The target is a cysteine methyltransferase from Candidatus Fermentithermobacillaceae bacterium.

Target sequence: MFADIFEIVKQVPPGMVTTYGRIAQMAGYYGASRMVGRAMSEAPPGLPCHRVVNAQGRIAPCWPEQRALLEAEGVSFKANGCVDLAKHLW

Starting nanobody, numbered sequentially along the chain: EVQLVESGGGLVQAGGSLRLSCAASGRTDGITIYGWFRQAPGKERTFVARISTSNGSTYYADSVKGRFTISRDNAKNTVYLQMNSLKPEDTAIYYCAAELNSKRAPYKLYWGQGTQVTVSS

Predicted starting complex, target first:
Amino acid sequence: MFADIFEIVKQVPPGMVTTYGRIAQMAGYYGASRMVGRAMSEAPPGLPCHRVVNAQGRIAPCWPEQRALLEAEGVSFKANGCVDLAKHLW
Amino acid sequence: EVQLVESGGGLVQAGGSLRLSCAASGRTDGITIYGWFRQAPGKERTFVARISTSNGSTYYADSVKGRFTISRDNAKNTVYLQMNSLKPEDTAIYYCAAELNSKRAPYKLYWGQGTQVTVSS
Repeated sequence: MFADIFEIVKQVPPGMVTTYGRIAQMAGYYGASRMVGRAMSEAPPGLPCHRVVNAQGRIAPCWPEQRALLEAEGVSFKANGCVDLAKHLW
Repeated sequence: EVQLVESGGGLVQAGGSLRLSCAASGRTDGITIYGWFRQAPGKERTFVARISTSNGSTYYADSVKGRFTISRDNAKNTVYLQMNSLKPEDTAIYYCAAELNSKRAPYKLYWGQGTQVTVSS
């Protein structure tokens, strides 16, 4: 159902992140960042979904391991808990 | 199912050097990233360096750039951290980490137990 979204997510390299809105734009679904969020909840195993954050760089609130996975890849976080997008946005 | 064992920690004077090793065993074929982290007393664990298993690319925290070097021996499943020009603020427990991507499971992060590095002035 969301195969084109998943193909874009596969391409995000370790140490970088992207946003729901940027994925929607790349897939040609302008303004559909909520649809990308729903697609992430249905993602097959093995996709680097941890590399997708919101427009401010905020990680998923119900996913405690997401921050640790990103930190292991060298992703920096700001004091407010958001990813430093200036350094890590793909 | 992946085990990581750090070694090489110890006591060293400021300006000195140490080389940390991390040996990986178990099901290591899905590891995509090796990393080093450190935790000073009373502080959060913070990123130090990482190396990609696919292309060897490296990335360093600003506080260690130019002083620390991460490297890897594919044949031994071993990653190293060469630490030069050590400062007292480098004193911490150093942890090895490995990020695993299995196509049948979500990404998973494994941690070693840590090795102590103490830098005296």

All structures and binding outcomes described here are computed, not measured.

## Mutant 1

The predicted consequence of E99D+P106S+Y107R is weakened binding. In the starting binder's CDR3, E99 forms a salt bridge with target R51, Y107 packs against target L47, P48, H50 and L69, and P106 only grazes the target. The mutant cannot be placed reliably. A shorter acid may miss R51, and arginine may suit the largely nonpolar patch poorly.

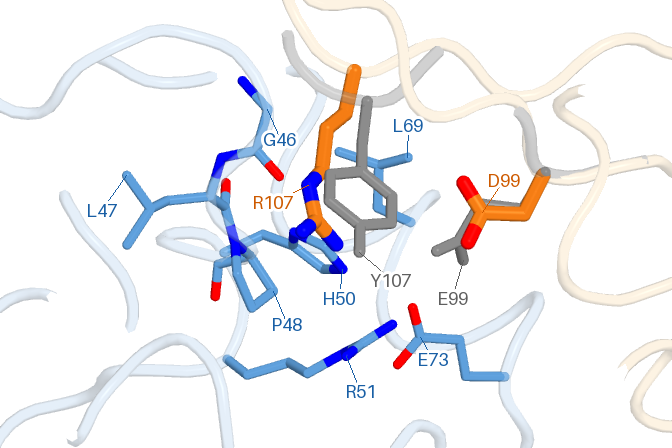
Y107R and E99D near target P48, H50, R51 and L69, with old side chains gray, new ones orange and target residues blue. Here and below, any dashes link polar atoms that lie close in one sampled model; the text follows the consensus of the predictions, so the two can differ.

## Mutant 2

R50K+Y59F+N101W gives a looser predicted binder than the starting design. In CDR2, R50 hydrogen-bonds to the backbone of target E73, and Y59 lies against target G74 and H88. N101 in CDR3 hardly reaches the target. No dependable pose emerges, possibly because lysine cannot reproduce arginine's hydrogen bonding or tryptophan is too bulky.

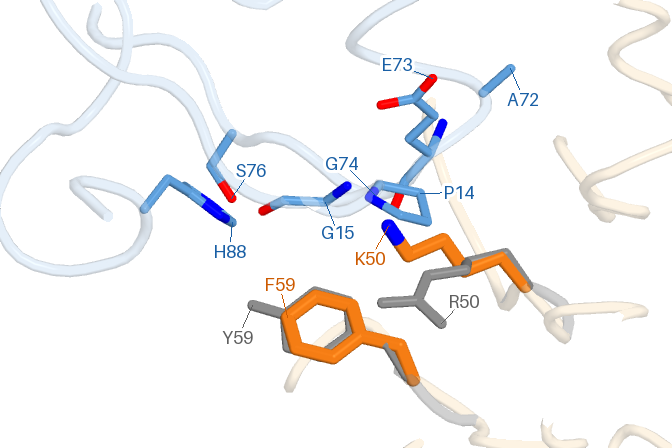
R50K and Y59F near target E73, G74 and H88.

## Mutant 3

After I33L+Y107E, the binder is expected to lose affinity relative to the starting design. I33 in CDR1 originally touches target P14 and E73. The mutant's placement is uncertain, but trading the ring of Y107 for a charge plausibly costs the packing around target L47 and P48.

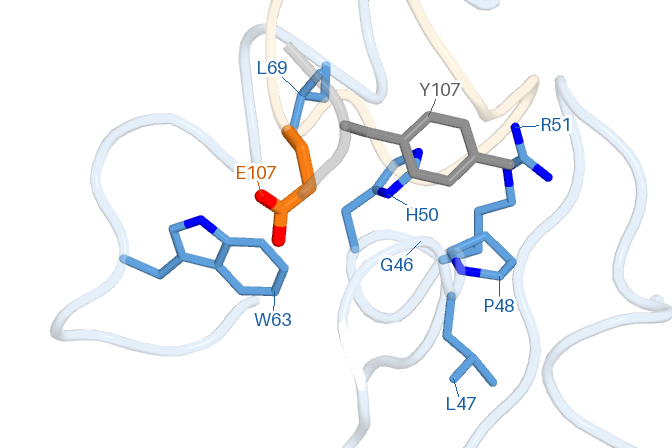
Y107E near target L47, P48, H50 and L69.

## Mutant 4

The binder is changed by Y34V+A105E, and the model predicts enhanced binding. Position 34 in CDR1 makes no lasting contact with either side chain, and position 105 in CDR3 loses its backbone hydrogen bond to target G46. Binder I33, F37 and F47 gain contacts with target A72, A68 and E71, respectively, while contacts with target P14, G74 and H88 are lost. These exchanges do not clearly explain the gain. Both mutations are carried forward.

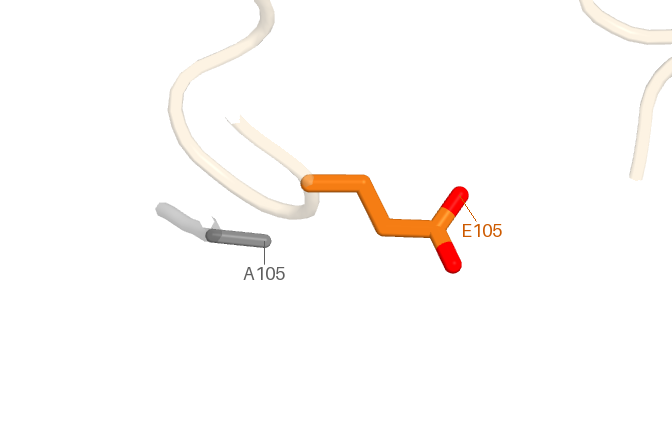
A105E, with no target residue close enough to be drawn.

## Mutant 5

The predicted effect of Y107F+L109M is much weaker binding than in the best design so far. Y107 covers target G46, L47, P48 and H50, and L109, also in CDR3, rests on helical target residues A68 and L69. Both substitutions are conservative, yet the mutant has no reliable pose. The tyrosine hydroxyl, leucine's branched shape or both may matter.

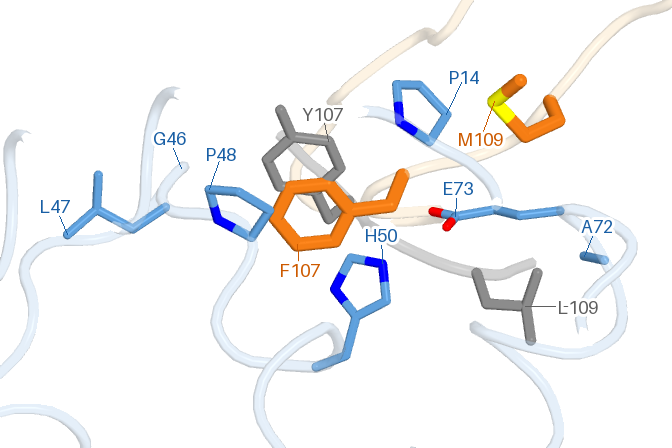
Y107F and L109M near target L47, P48, H50 and A72.

## Mutant 6

Y59K+L109W has the predicted consequence of greatly weakened binding. Y59 lies on target G74 and at this stage hydrogen-bonds to target S76. The model cannot settle on a complex. Lysine lacks the flat face that suits an exposed glycine, and tryptophan may crowd the target helix.

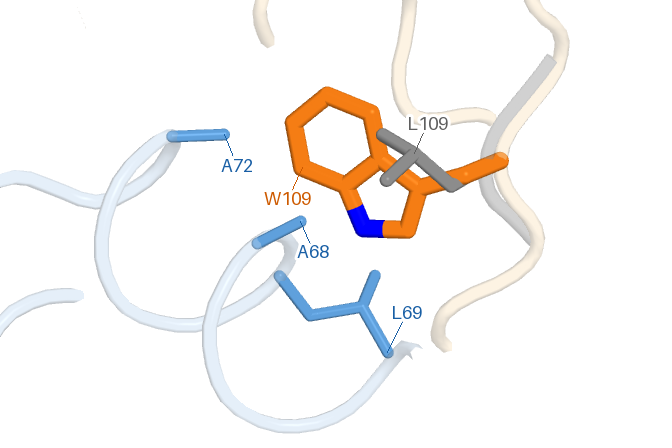
L109W near target A68, L69 and A72.

## Mutant 7

I31L+E99I+N101V yields a far tighter predicted binder than the best design so far. E99, by now without its salt bridge, sits against target L69 and close to the like charge of target E73. I99 keeps both contacts, adds target A72 and removes that charge, which probably relieves repulsion while improving nonpolar packing. V101 gains a contact with target G46, whereas position 31 in CDR1 stays off the interface.

The pose also shifts, returning binder I33, F47 and Y107 to target P14, G74 and L69, respectively, and undoing the contacts gained in mutant 4. No single mutation can be credited, and all three are carried forward.

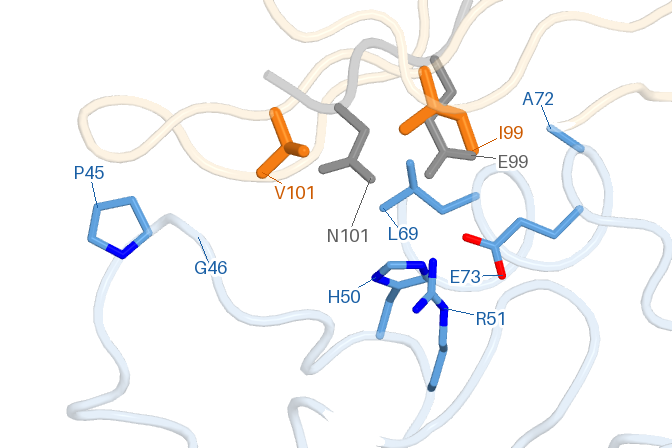
E99I and N101V near target G46, L69, A72 and E73.

## Mutant 8

After I99L+Y107R, a large loss in affinity is predicted relative to the best design so far. The mutations alter both CDR3 side chains that meet target L69, and no trustworthy pose remains. Leucine keeps the nonpolar character of I99 but branches differently, while arginine again removes the ring at 107.

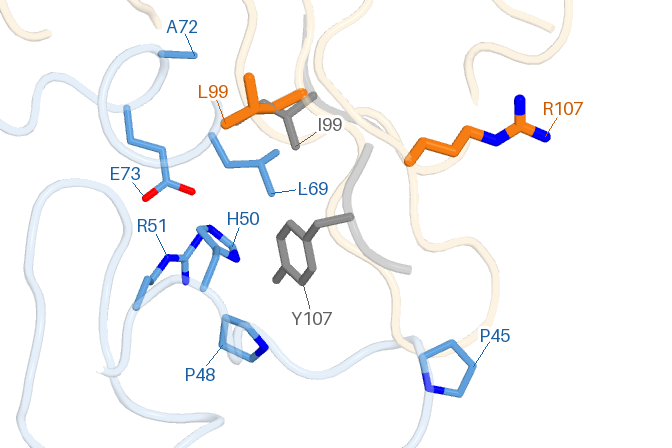
Y107R and I99L near target P48, H50, L69 and A72.

## Mutant 9

Y59F+I99V+S102D is modelled to impair binding severely. F59 retains target G74, but the shorter V99 keeps only target L69, giving up A72 and E73. Position 102 in CDR3 loses its faint contact with target P45 and G46. Binder I33 and V101 also lose packing, although F47, R50 and L109 gain some. Valine may be too small to fill the space that isoleucine occupies.

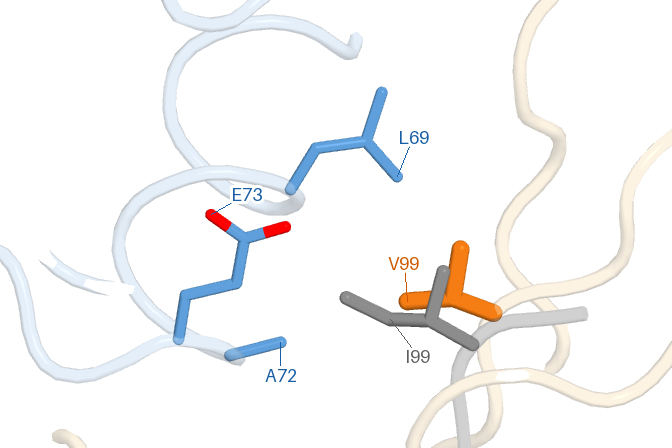
I99V near target L69, A72 and E73.

## Mutant 10

The expected effect of I99K+K103M+L109Q is that binding gets much weaker. K103 in CDR3 only brushes target P45, whereas I99 and L109 present nonpolar surfaces to the target helix. The mutant's position is unresolved. Lysine could in principle pair with target E73, but polar groups at 99 and 109 probably fit poorly against A68, L69 and A72.

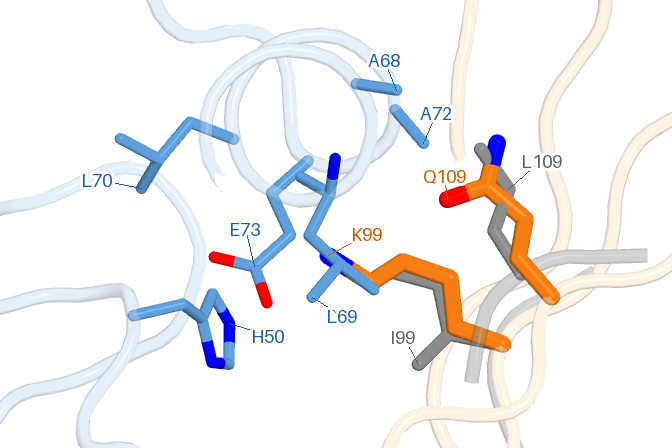
L109Q and I99K near target A68, L69, A72 and E73.

## Mutant 11

The predicted consequence of I33L+R104G+Y107T is sharply weakened binding. I33 contacts target P14, and R104 in CDR3 only skims target P45. No reliable complex is obtained. Threonine is probably too small to span the patch under Y107, and glycine may also loosen the loop.

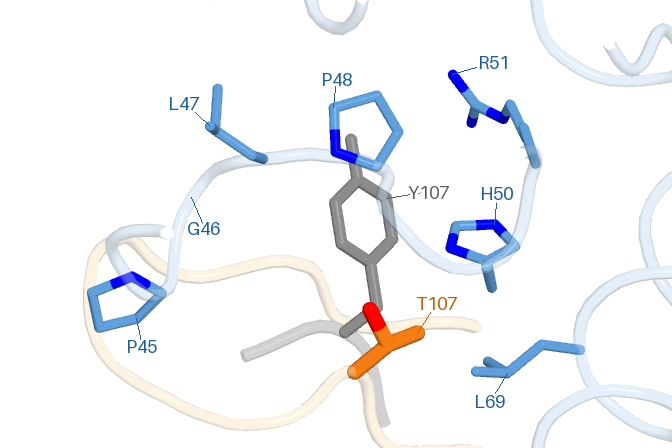
Y107T near target L47, P48, H50 and L69.

## Mutant 12

S52V+N55D produces a tighter predicted binder than the best design so far. Neither CDR2 position has a stable target contact beforehand. V52 now packs against target P14, which binder I33 relinquishes, while D55 remains off the interface. Valine against a proline ring is a plausible hydrophobic gain, although the two mutations are not tested separately. Both are carried forward.

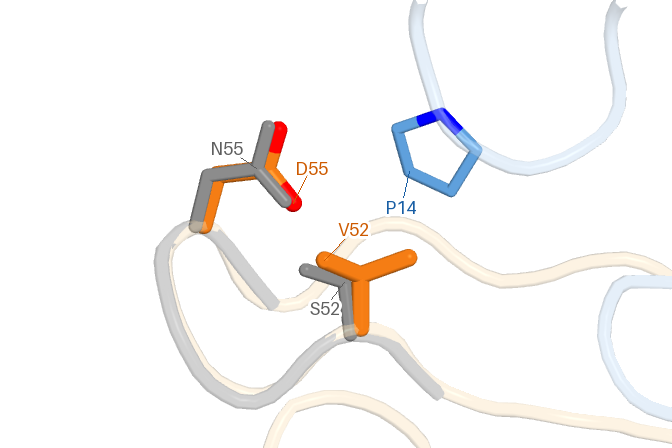
S52V and N55D near target P14.

## Mutant 13

After S102P+L109G, the binder is expected to show a large loss in affinity. S102 lies at the edge of the interface, and L109 rests on target A68. The mutant has no well-defined pose. Glycine removes the side chain that meets the helix, and proline may distort CDR3.

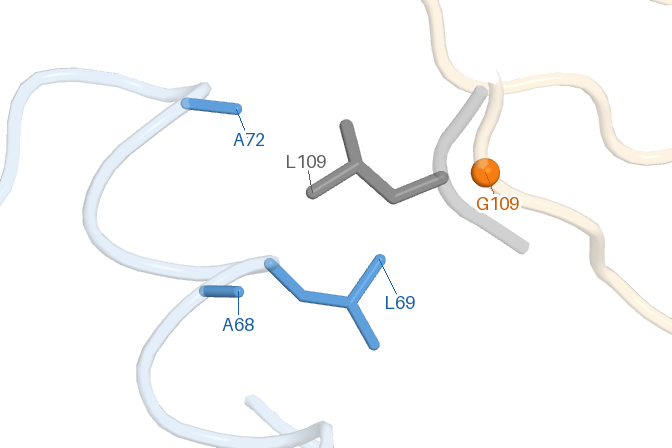
L109G near target A68, L69 and A72.

## Mutant 14

The binder is changed by I99L+L109F, and a strong impairment of binding is predicted. The original residues together cover target A68, L69, A72 and E73. Both replacements are nonpolar, yet the model finds no convincing arrangement, suggesting that shape matters here as well as hydrophobicity.

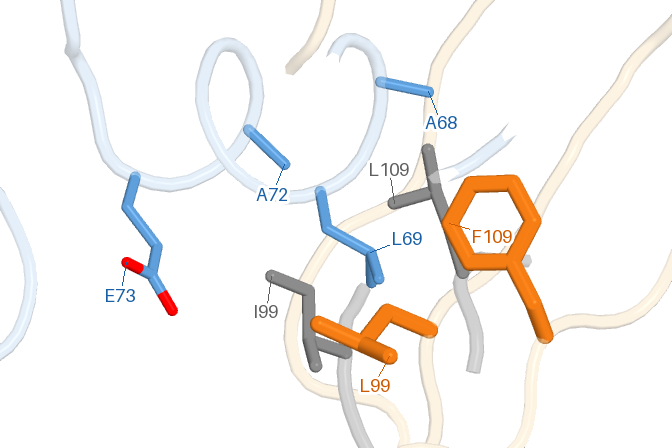
I99L and L109F near target A68, L69, A72 and E73.

## Mutant 15

V101Y+E105F is predicted to make binding much weaker. Y101 contacts target G46 as V101 does, and F105, like E105, only grazes that target loop. The larger rings gain no new partners, but the contacts do not explain the size of the loss.

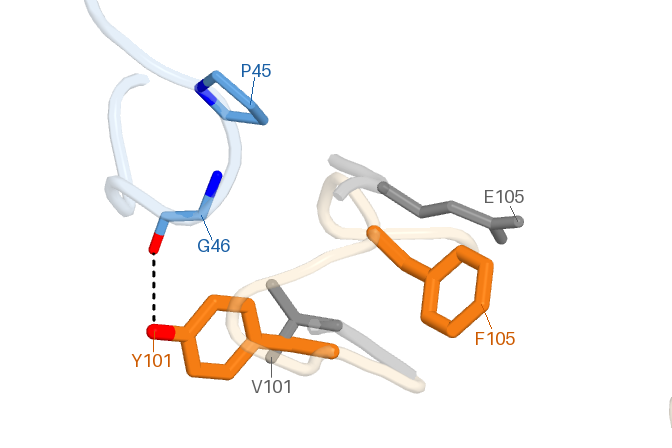
V101Y and E105F near target P45 and G46.

## Mutant 16

The predicted consequence of R50H+Y59R is much weaker binding. Binder R50 hydrogen-bonds to the backbone of target E73, and Y59 covers target G74. The mutant cannot be positioned with confidence. Histidine may be too short for that bond, and arginine at 59 replaces a ring with a flexible, charged chain.

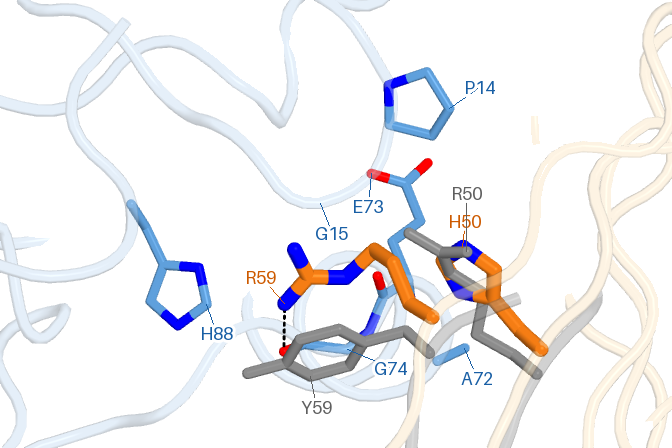
R50H and Y59R near target E73, G74 and H88.

## Mutant 17

Y59L+S102V gives a looser predicted binder than the best design so far. L59 still meets target G74, V102 loses the faint contact with target P45 and G46, and binder E105 gains a backbone hydrogen bond to G46. Leucine may cover the glycine less well than tyrosine, but the contacts offer no clear explanation.

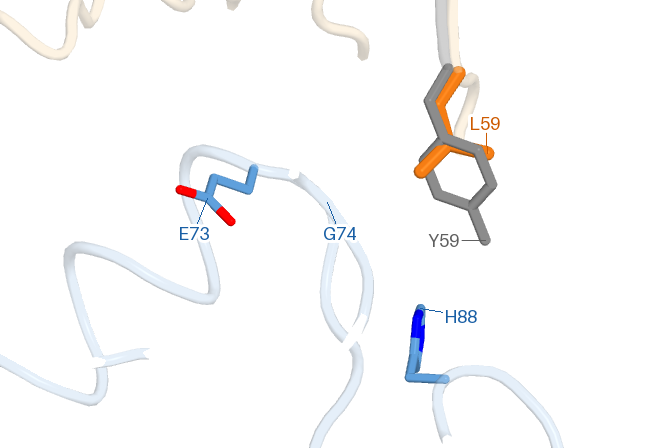
Y59L near target E73, G74 and H88.

## Final design and target preferences

The best design overall is mutant 12, which carries I31L+Y34V+S52V+N55D+E99I+N101V+A105E. It has a confidently modelled interface and is predicted to bind far more strongly than the starting nanobody.

Final sequence: EVQLVESGGGLVQAGGSLRLSCAASGRTDGLTIVGWFRQAPGKERTFVARIVTSDGSTYYADSVKGRFTISRDNAKNTVYLQMNSLKPEDTAIYYCAAILVSKREPYKLYWGQGTQVTVSS

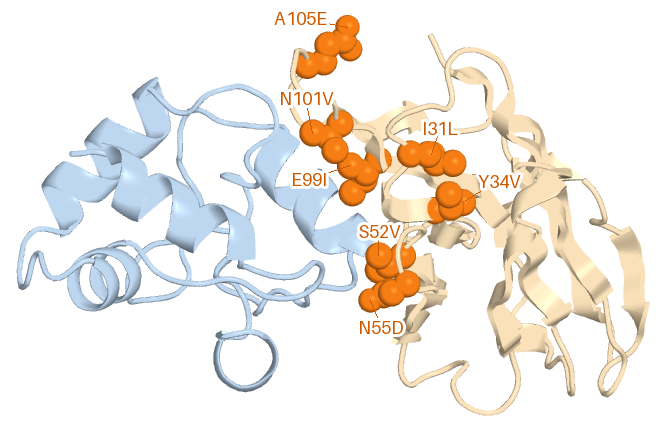
The final complex, with the target pale blue, the binder pale orange and side chains that differ from the start as orange spheres.

The predictions favor closely fitted nonpolar side chains against the target helix: I99 on L69, A72 and E73, L109 on A68, and framework F37 on E71 and A72. On the target's loops, they favor tyrosine at 107 across L47, P48 and H50, and compact valines at 52 and 101 against P14 and G46. Binder R50 supplies a hydrogen bond to the backbone of target E73, with I33 packed against the same residue, while F47 and Y59 lay aromatic rings on target G74.

The predictions disfavor charge or altered shape at binder position 99, and large rings at 101. Every mutant that replaces I33, R50, Y59, Y107 or L109 is also predicted to bind less well, even with conservative substitutions. Because mutations always come in groups, these preferences are inferred from combinations rather than established for single positions.